Redesigning a nanobody against DinB, residue by residue

The target is the damage-inducible protein DinB, from the Bacteroidota/Chlorobiota group: MKEHFLKLFEYNNWANNKILEIILKENDFPQIALKYFSHLLIAEKTWMVRIKSKEVPSNDFWPEISKNEFRELINKNINEYLELINNSNDKLFDEKIKYKTSKGIEFDSTLKDILTHISMHSMYHRGQVNTALRNSGLEPVNIDFITYTRI

The starting binder is a nanobody of 123 residues: QVQLVESGGGLVQAGGSLRLSCAASESLDSIFLMGWFRQAPGPEREFVATIVPSNGKTYYRNSVKGRFTISRDNAKNTVYLQMNNMKPEDTAVYYCAAFTLDDDTDDNLEEYWGQGTQVTVSS

Computed backbone of the complex, before any changes:
Amino acid sequence: MKEHFLKLFEYNNWANNKILEIILKENDFPQIALKYFSHLLIAEKTWMVRIKSKEVPSNDFWPEISKNEFRELINKNINEYLELINNSNDKLFDEKIKYKTSKGIEFDSTLKDILTHISMHSMYHRGQVNTALRNSGLEPVNIDFITYTRI
Amino acid sequence: QVQLVESGGGLVQAGGSLRLSCAASESLDSIFLMGWFRQAPGPEREFVATIVPSNGKTYYRNSVKGRFTISRDNAKNTVYLQMNNMKPEDTAVYYCAAFTLDDDTDDNLEEYWGQGTQVTVSS
């Protein structure tokens, strides 16, 4: 289970950096795509706070993030997830974590379900980034997981 | 649900000006991002200009900077696109779009689009 999650989150980092590359290169990068990208990165950060059973400090899940700040956020997020996964085992992946949603509703979920959710959630919103790129006259980025596995 | 109504399109001579309006059915305070996209004859749509209604921050496609101005009137729930020094390549259907936070989840934006208004720039 550890090796699988390491691969998923190394993929997640690769995909986020592919999008960042276009953000830094493209003068006409659309604001709506930046909002979706900001959101997925903030969601990654927010879930790490929940995994640590801490209070989420802000309910702003759609903040304005500068182009220069994206790199720092991507790097901080992936470093924390890789550290968590490397220090985990099958017992810890099955442990339930209590957390609150932004609306204050309490849930518990296993660590493995939370990590799976983060991987899927980020890919969902990267799909929306690609849709926003297409709707703005830019080429979508090839970030398919299977493409990553052939490198 | 947000309804958007565009107006102000039409025929203009090259070098001329037009002003587009987009009236929203809800307060601009509830809209996260709003703006204009265009689709020329051919397959591709492109963004033109967007505005954050809460603080007035604006973003432009480079090819329209200095010629086009997006603005808001929160009292009328309306966003405007002033298009000056128009060129034949500005000929397109112009769509107003609004993006709102999904009240049922923190996780998505709802997208609303107008019907579009034709802008034609003649030589």

The site on DinB is largely helical. It includes Q31, I32, K35 and Y36, the histidines H39, H121 and H125, and loop residues such as W62, E64 and K103. Numbering runs sequentially along each chain, without an antibody scheme.

Both the structures and the effects of each replacement are inferred by computation, not measured. Each mutant is made from the best design so far, the baseline, and compared with it.

Q: Weaker or stronger: the binder with D to T at position 107, in CDR3?

A: Much weaker, by prediction. D107 hydrogen-bonds to the target's H39, H121 and H125, partly through backbone atoms, whereas the mutant has no reliable placement. Threonine is neutral and branched, and probably cannot stand in for a carboxylate among these histidines.

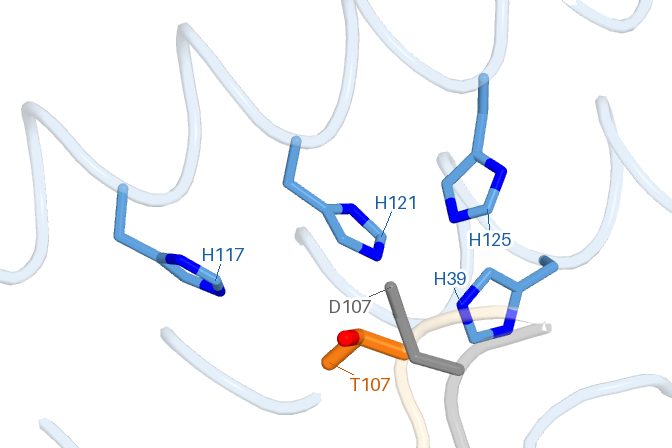
D to T at position 107, with the old side chain gray, the new one orange, and target H39, H117, H121 and H125 blue. Throughout, dashed lines are the polar contacts of just the one model drawn; the text follows the consensus of the predictions, so the two can differ.

Q: Tighter or looser binding after D to Q at position 107?

A: Looser, as modelled, and again the binder's position is uncertain. Glutamine can form hydrogen bonds, but it is longer and uncharged. Together, these mutants suggest that the histidines prefer a short, acidic partner.

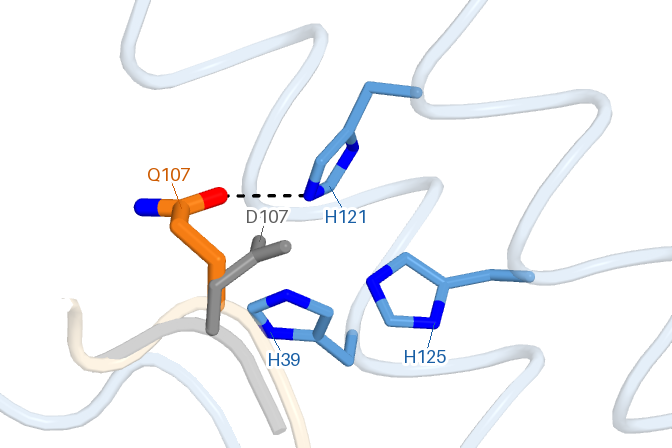
D to Q at position 107, with target H39, H121 and H125.

Q: Does F to S at position 99, in CDR3, impair binding?

A: Yes, predicted binding is severely impaired. F99 rests against the target's I32, and with serine no convincing complex emerges. A small polar group probably leaves that hydrophobic side chain uncovered.

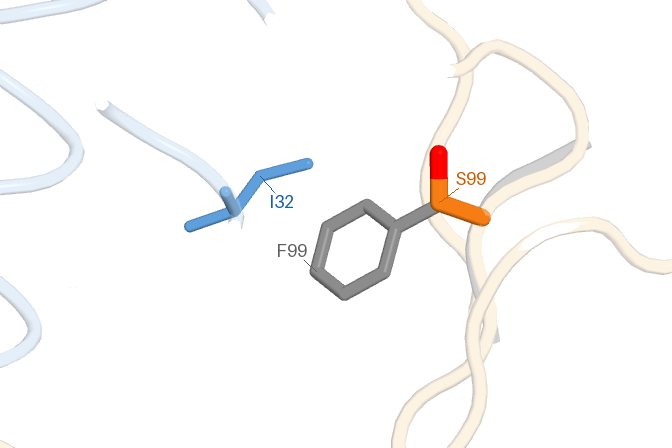
F to S at position 99, laid onto the baseline's pose, with target I32.

Q: Would L to Q at position 33, in CDR1, be a step backward?

A: Yes, computed binding worsens sharply. L33 lies against the target's Q31 and I32, while the mutant cannot be placed with confidence. A polar amide seems a poor match for the nonpolar surface of I32.

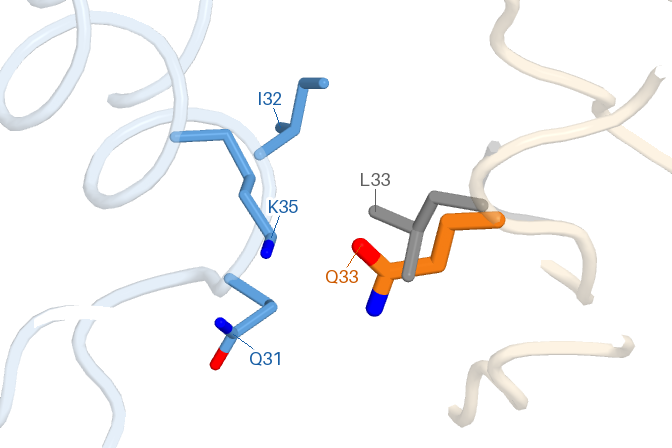
L to Q at position 33, laid onto the baseline's pose, with target Q31, I32 and K35.

Q: Will the target be bound less tightly after D to E at position 103, in CDR3?

A: No, about equally tightly in the prediction. D103 makes a backbone hydrogen bond with the target's K103, which glutamate only brushes. The charge is preserved, and that bond appears dispensable. The starting design remains the baseline.

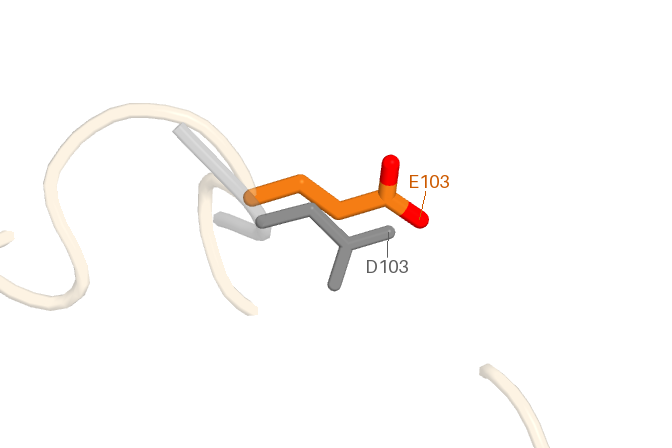
D to E at position 103, with no target residue near enough to draw.

Q: Weaker or stronger: the binder with D to Y at position 104, in CDR3?

A: Far weaker, as computed, with no dependable pose. D104 only grazes the target's K103, so the contacts do not explain the loss. The loop may need the charge, or lack room for a ring.

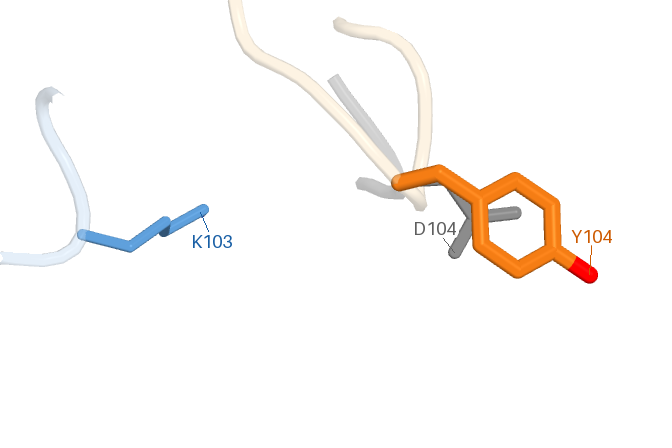
D to Y at position 104, with target K103.

Q: Tighter or looser binding after L to H at position 33?

A: Much looser, by prediction. Leucine's fit against the target's Q31 and I32 again gives way to an uncertain complex. Histidine and glutamine are both more polar than leucine, which suggests that this position needs a hydrophobic side chain.

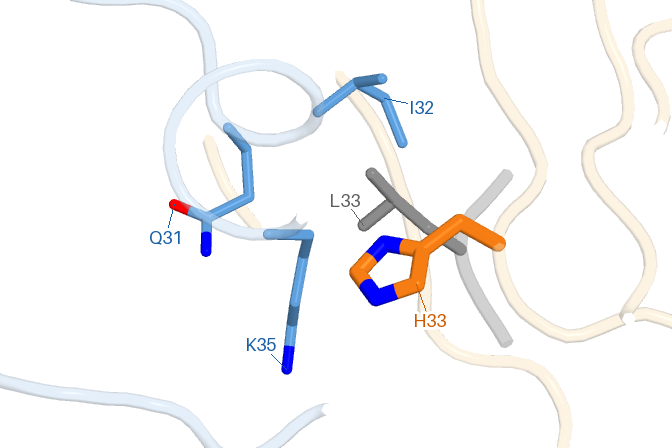
L to H at position 33, with target Q31, I32 and K35.

Q: Does D to N at position 106, in CDR3, impair binding?

A: No, it improves predicted binding, and this mutant becomes the baseline. D106 leans on the target's F61, hydrogen-bonds to its S102 and makes a backbone hydrogen bond with its W62. Asparagine keeps only the W62 bond, and the binder's L33 loses touch with target Q31. These losses cannot explain a gain, but removing a charge from a very acidic loop may ease repulsion within it.

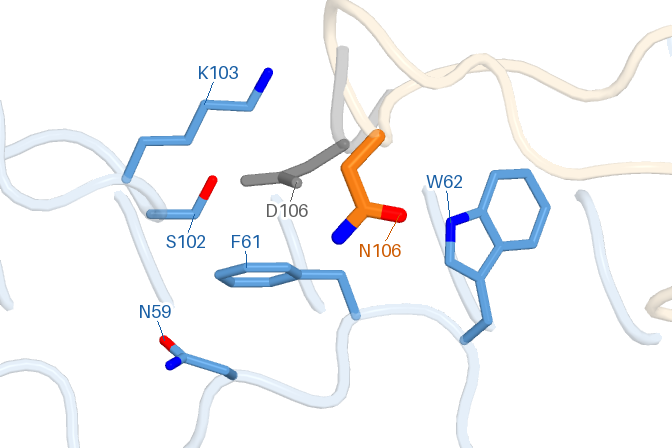
D to N at position 106, with target N59, F61, W62, S102 and K103.

Q: Would L to V at position 101, in CDR3, be a step backward?

A: No, the prediction is more like standing still. Valine sits against the target's W62 as leucine does, and the binder's L33 regains contact with target Q31. A smaller hydrophobic group seems sufficient, but the baseline keeps leucine.

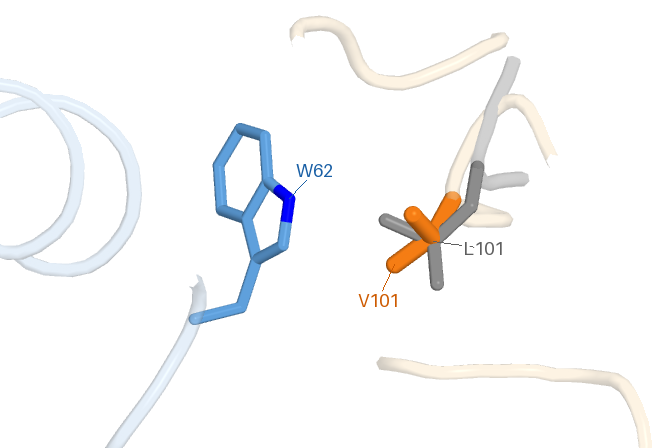
L to V at position 101, with target W62.

Q: Will the target be bound less tightly after Y to L at position 59, in CDR2?

A: Yes, far less tightly, as modelled. Y59 presses on the target's Q31 and hydrogen-bonds to its E64, while the mutant finds no clear docking position. Leucine lacks both the ring and the hydroxyl, so either loss could matter.

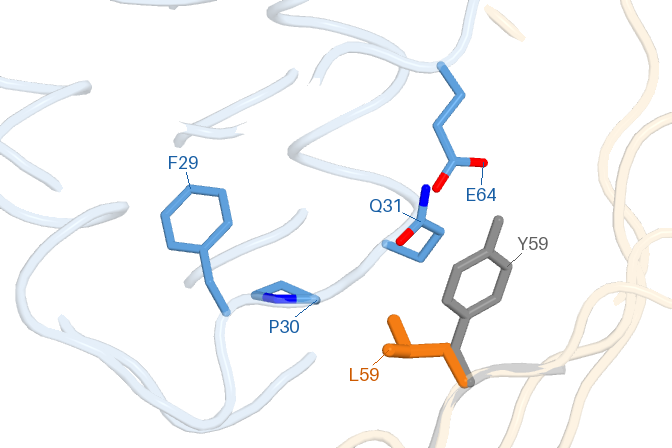
Y to L at position 59, laid onto the baseline's pose, with target F29, P30, Q31 and E64.

Q: Weaker or stronger: the binder with V to E at position 52, in CDR2?

A: Stronger, by prediction, so E52 joins N106 in the baseline. Valine has no lasting contact with the target, whereas glutamate reaches its K35 to form a salt bridge, the likely source of the gain. Elsewhere, binder L33 recovers its contact with target Q31, binder F47 leaves target P30, and binder Y59 loses its hydrogen bond to target E64.

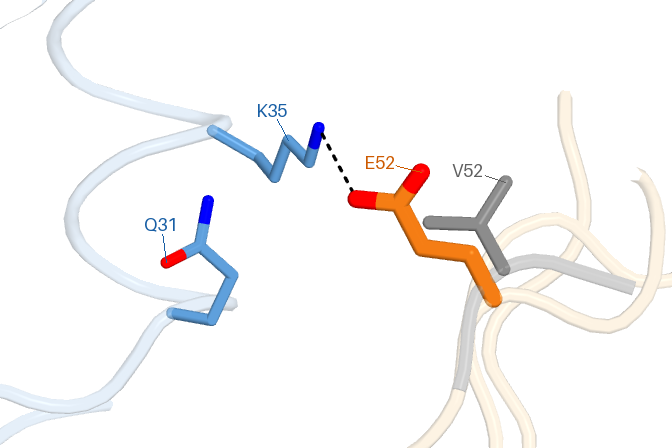
V to E at position 52, with target Q31 and K35.

Q: Tighter or looser binding after T to V at position 50, in CDR2?

A: Neither, really, in the computed result. These similarly shaped residues both just skim the target's Q31, so the hydroxyl seems to add little. The binder's R45 and F47 lose their packing against target N135 and S136, respectively, at no evident cost. T50 stays.

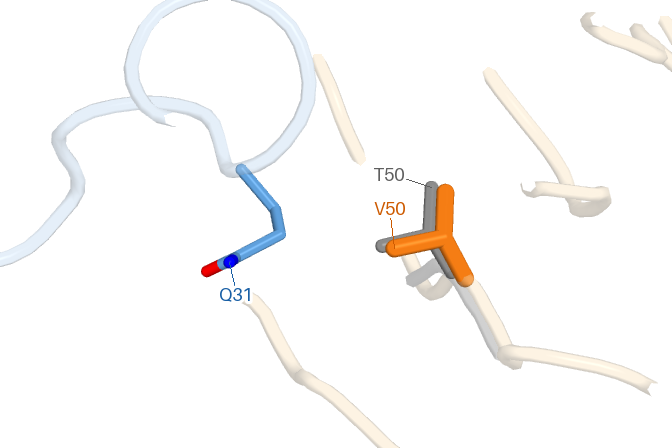
T to V at position 50, with target Q31.

Q: Does N to S at position 108, in CDR3, impair binding?

A: Yes, binding is predicted to suffer greatly. N108 hydrogen-bonds to the target's Y124 and Q128, and the mutant has no trustworthy placement. Serine is also polar, but is probably too short to bridge these partners as the amide does.

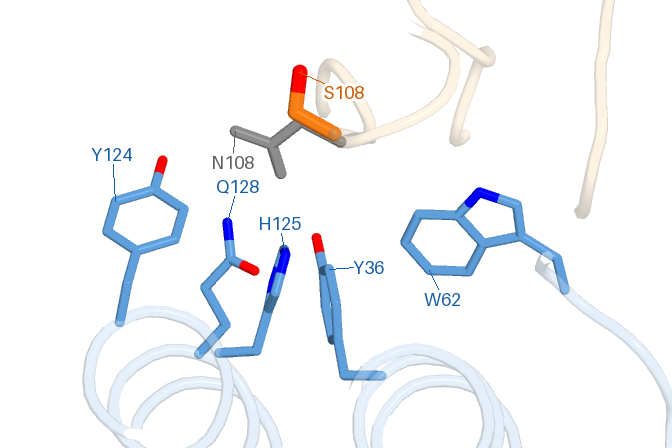
N to S at position 108, with target Y36, W62, Y124, H125 and Q128.

Q: Would F to Q at position 32, in CDR1, be a step backward?

A: Yes, modelled binding becomes much worse. F32 nestles against the target's K35 and W62, which glutamine hardly reaches, and binder R45 also loses contact with target N135. A broad nonpolar ring probably suits the lysine's carbon chain and the tryptophan better than a flexible amide does.

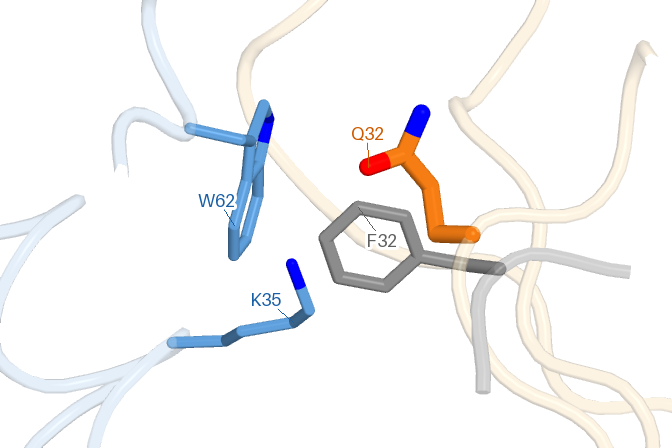
F to Q at position 32, with target K35 and W62.

Q: Will the target be bound less tightly after F to W at position 99?

A: No, more tightly, by prediction, and W99 enters the baseline. Like phenylalanine, tryptophan rests on the target's I32. Binder R45 loses its packing with target N135, and binder E111 its hydrogen bond to target Y36, so no new partner explains the gain. The larger ring may cover I32 more fully, which would also fit the loss with serine.

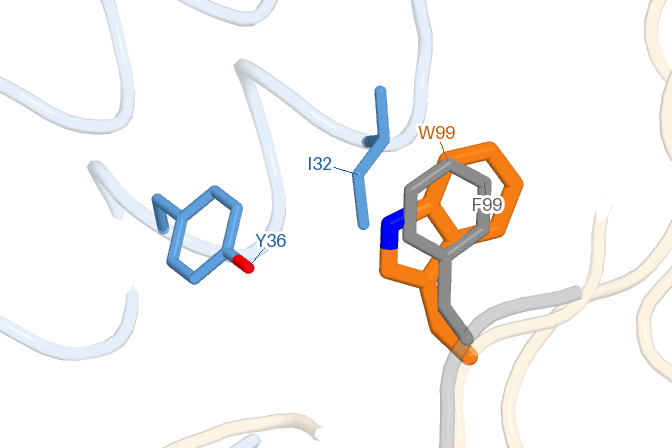
F to W at position 99, with target I32 and Y36.

The best design overall carries V to E at position 52, F to W at position 99 and D to N at position 106. Its interface is modelled with confidence, and it is predicted to bind far better than the starting nanobody.

Its sequence is: QVQLVESGGGLVQAGGSLRLSCAASESLDSIFLMGWFRQAPGPEREFVATIEPSNGKTYYRNSVKGRFTISRDNAKNTVYLQMNNMKPEDTAVYYCAAWTLDDDTNDNLEEYWGQGTQVTVSS

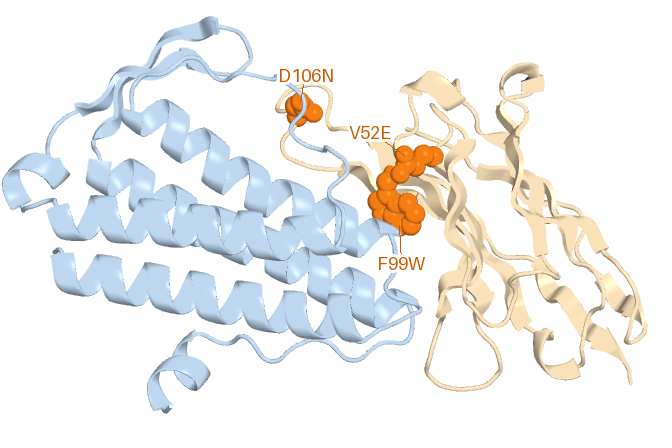
The whole final complex, with the target pale blue, the binder pale orange and the side chains that differ from the start as orange spheres.

What does DinB want from a binder? The predictions favor hydrophobic cover for the target's I32, supplied by leucine at binder position 33 and a large aromatic ring at 99. They also favor phenylalanine at 32 against target K35 and W62, and tyrosine at 59 against target Q31. On the polar side, they favor aspartate at 107 for the target's histidines, asparagine at 108 for its Y124 and Q128, glutamate at 52 for its K35, and neutral asparagine over aspartate at 106.

Binder positions 50, 101 and 103 tolerate the conservative replacements tried, without predicted benefit. The predictions argue against polar residues at 32, 33 or 99, leucine at 59, threonine or glutamine at 107, and serine at 108. They also disfavor tyrosine at 104, even though the aspartate there makes so little contact with the target.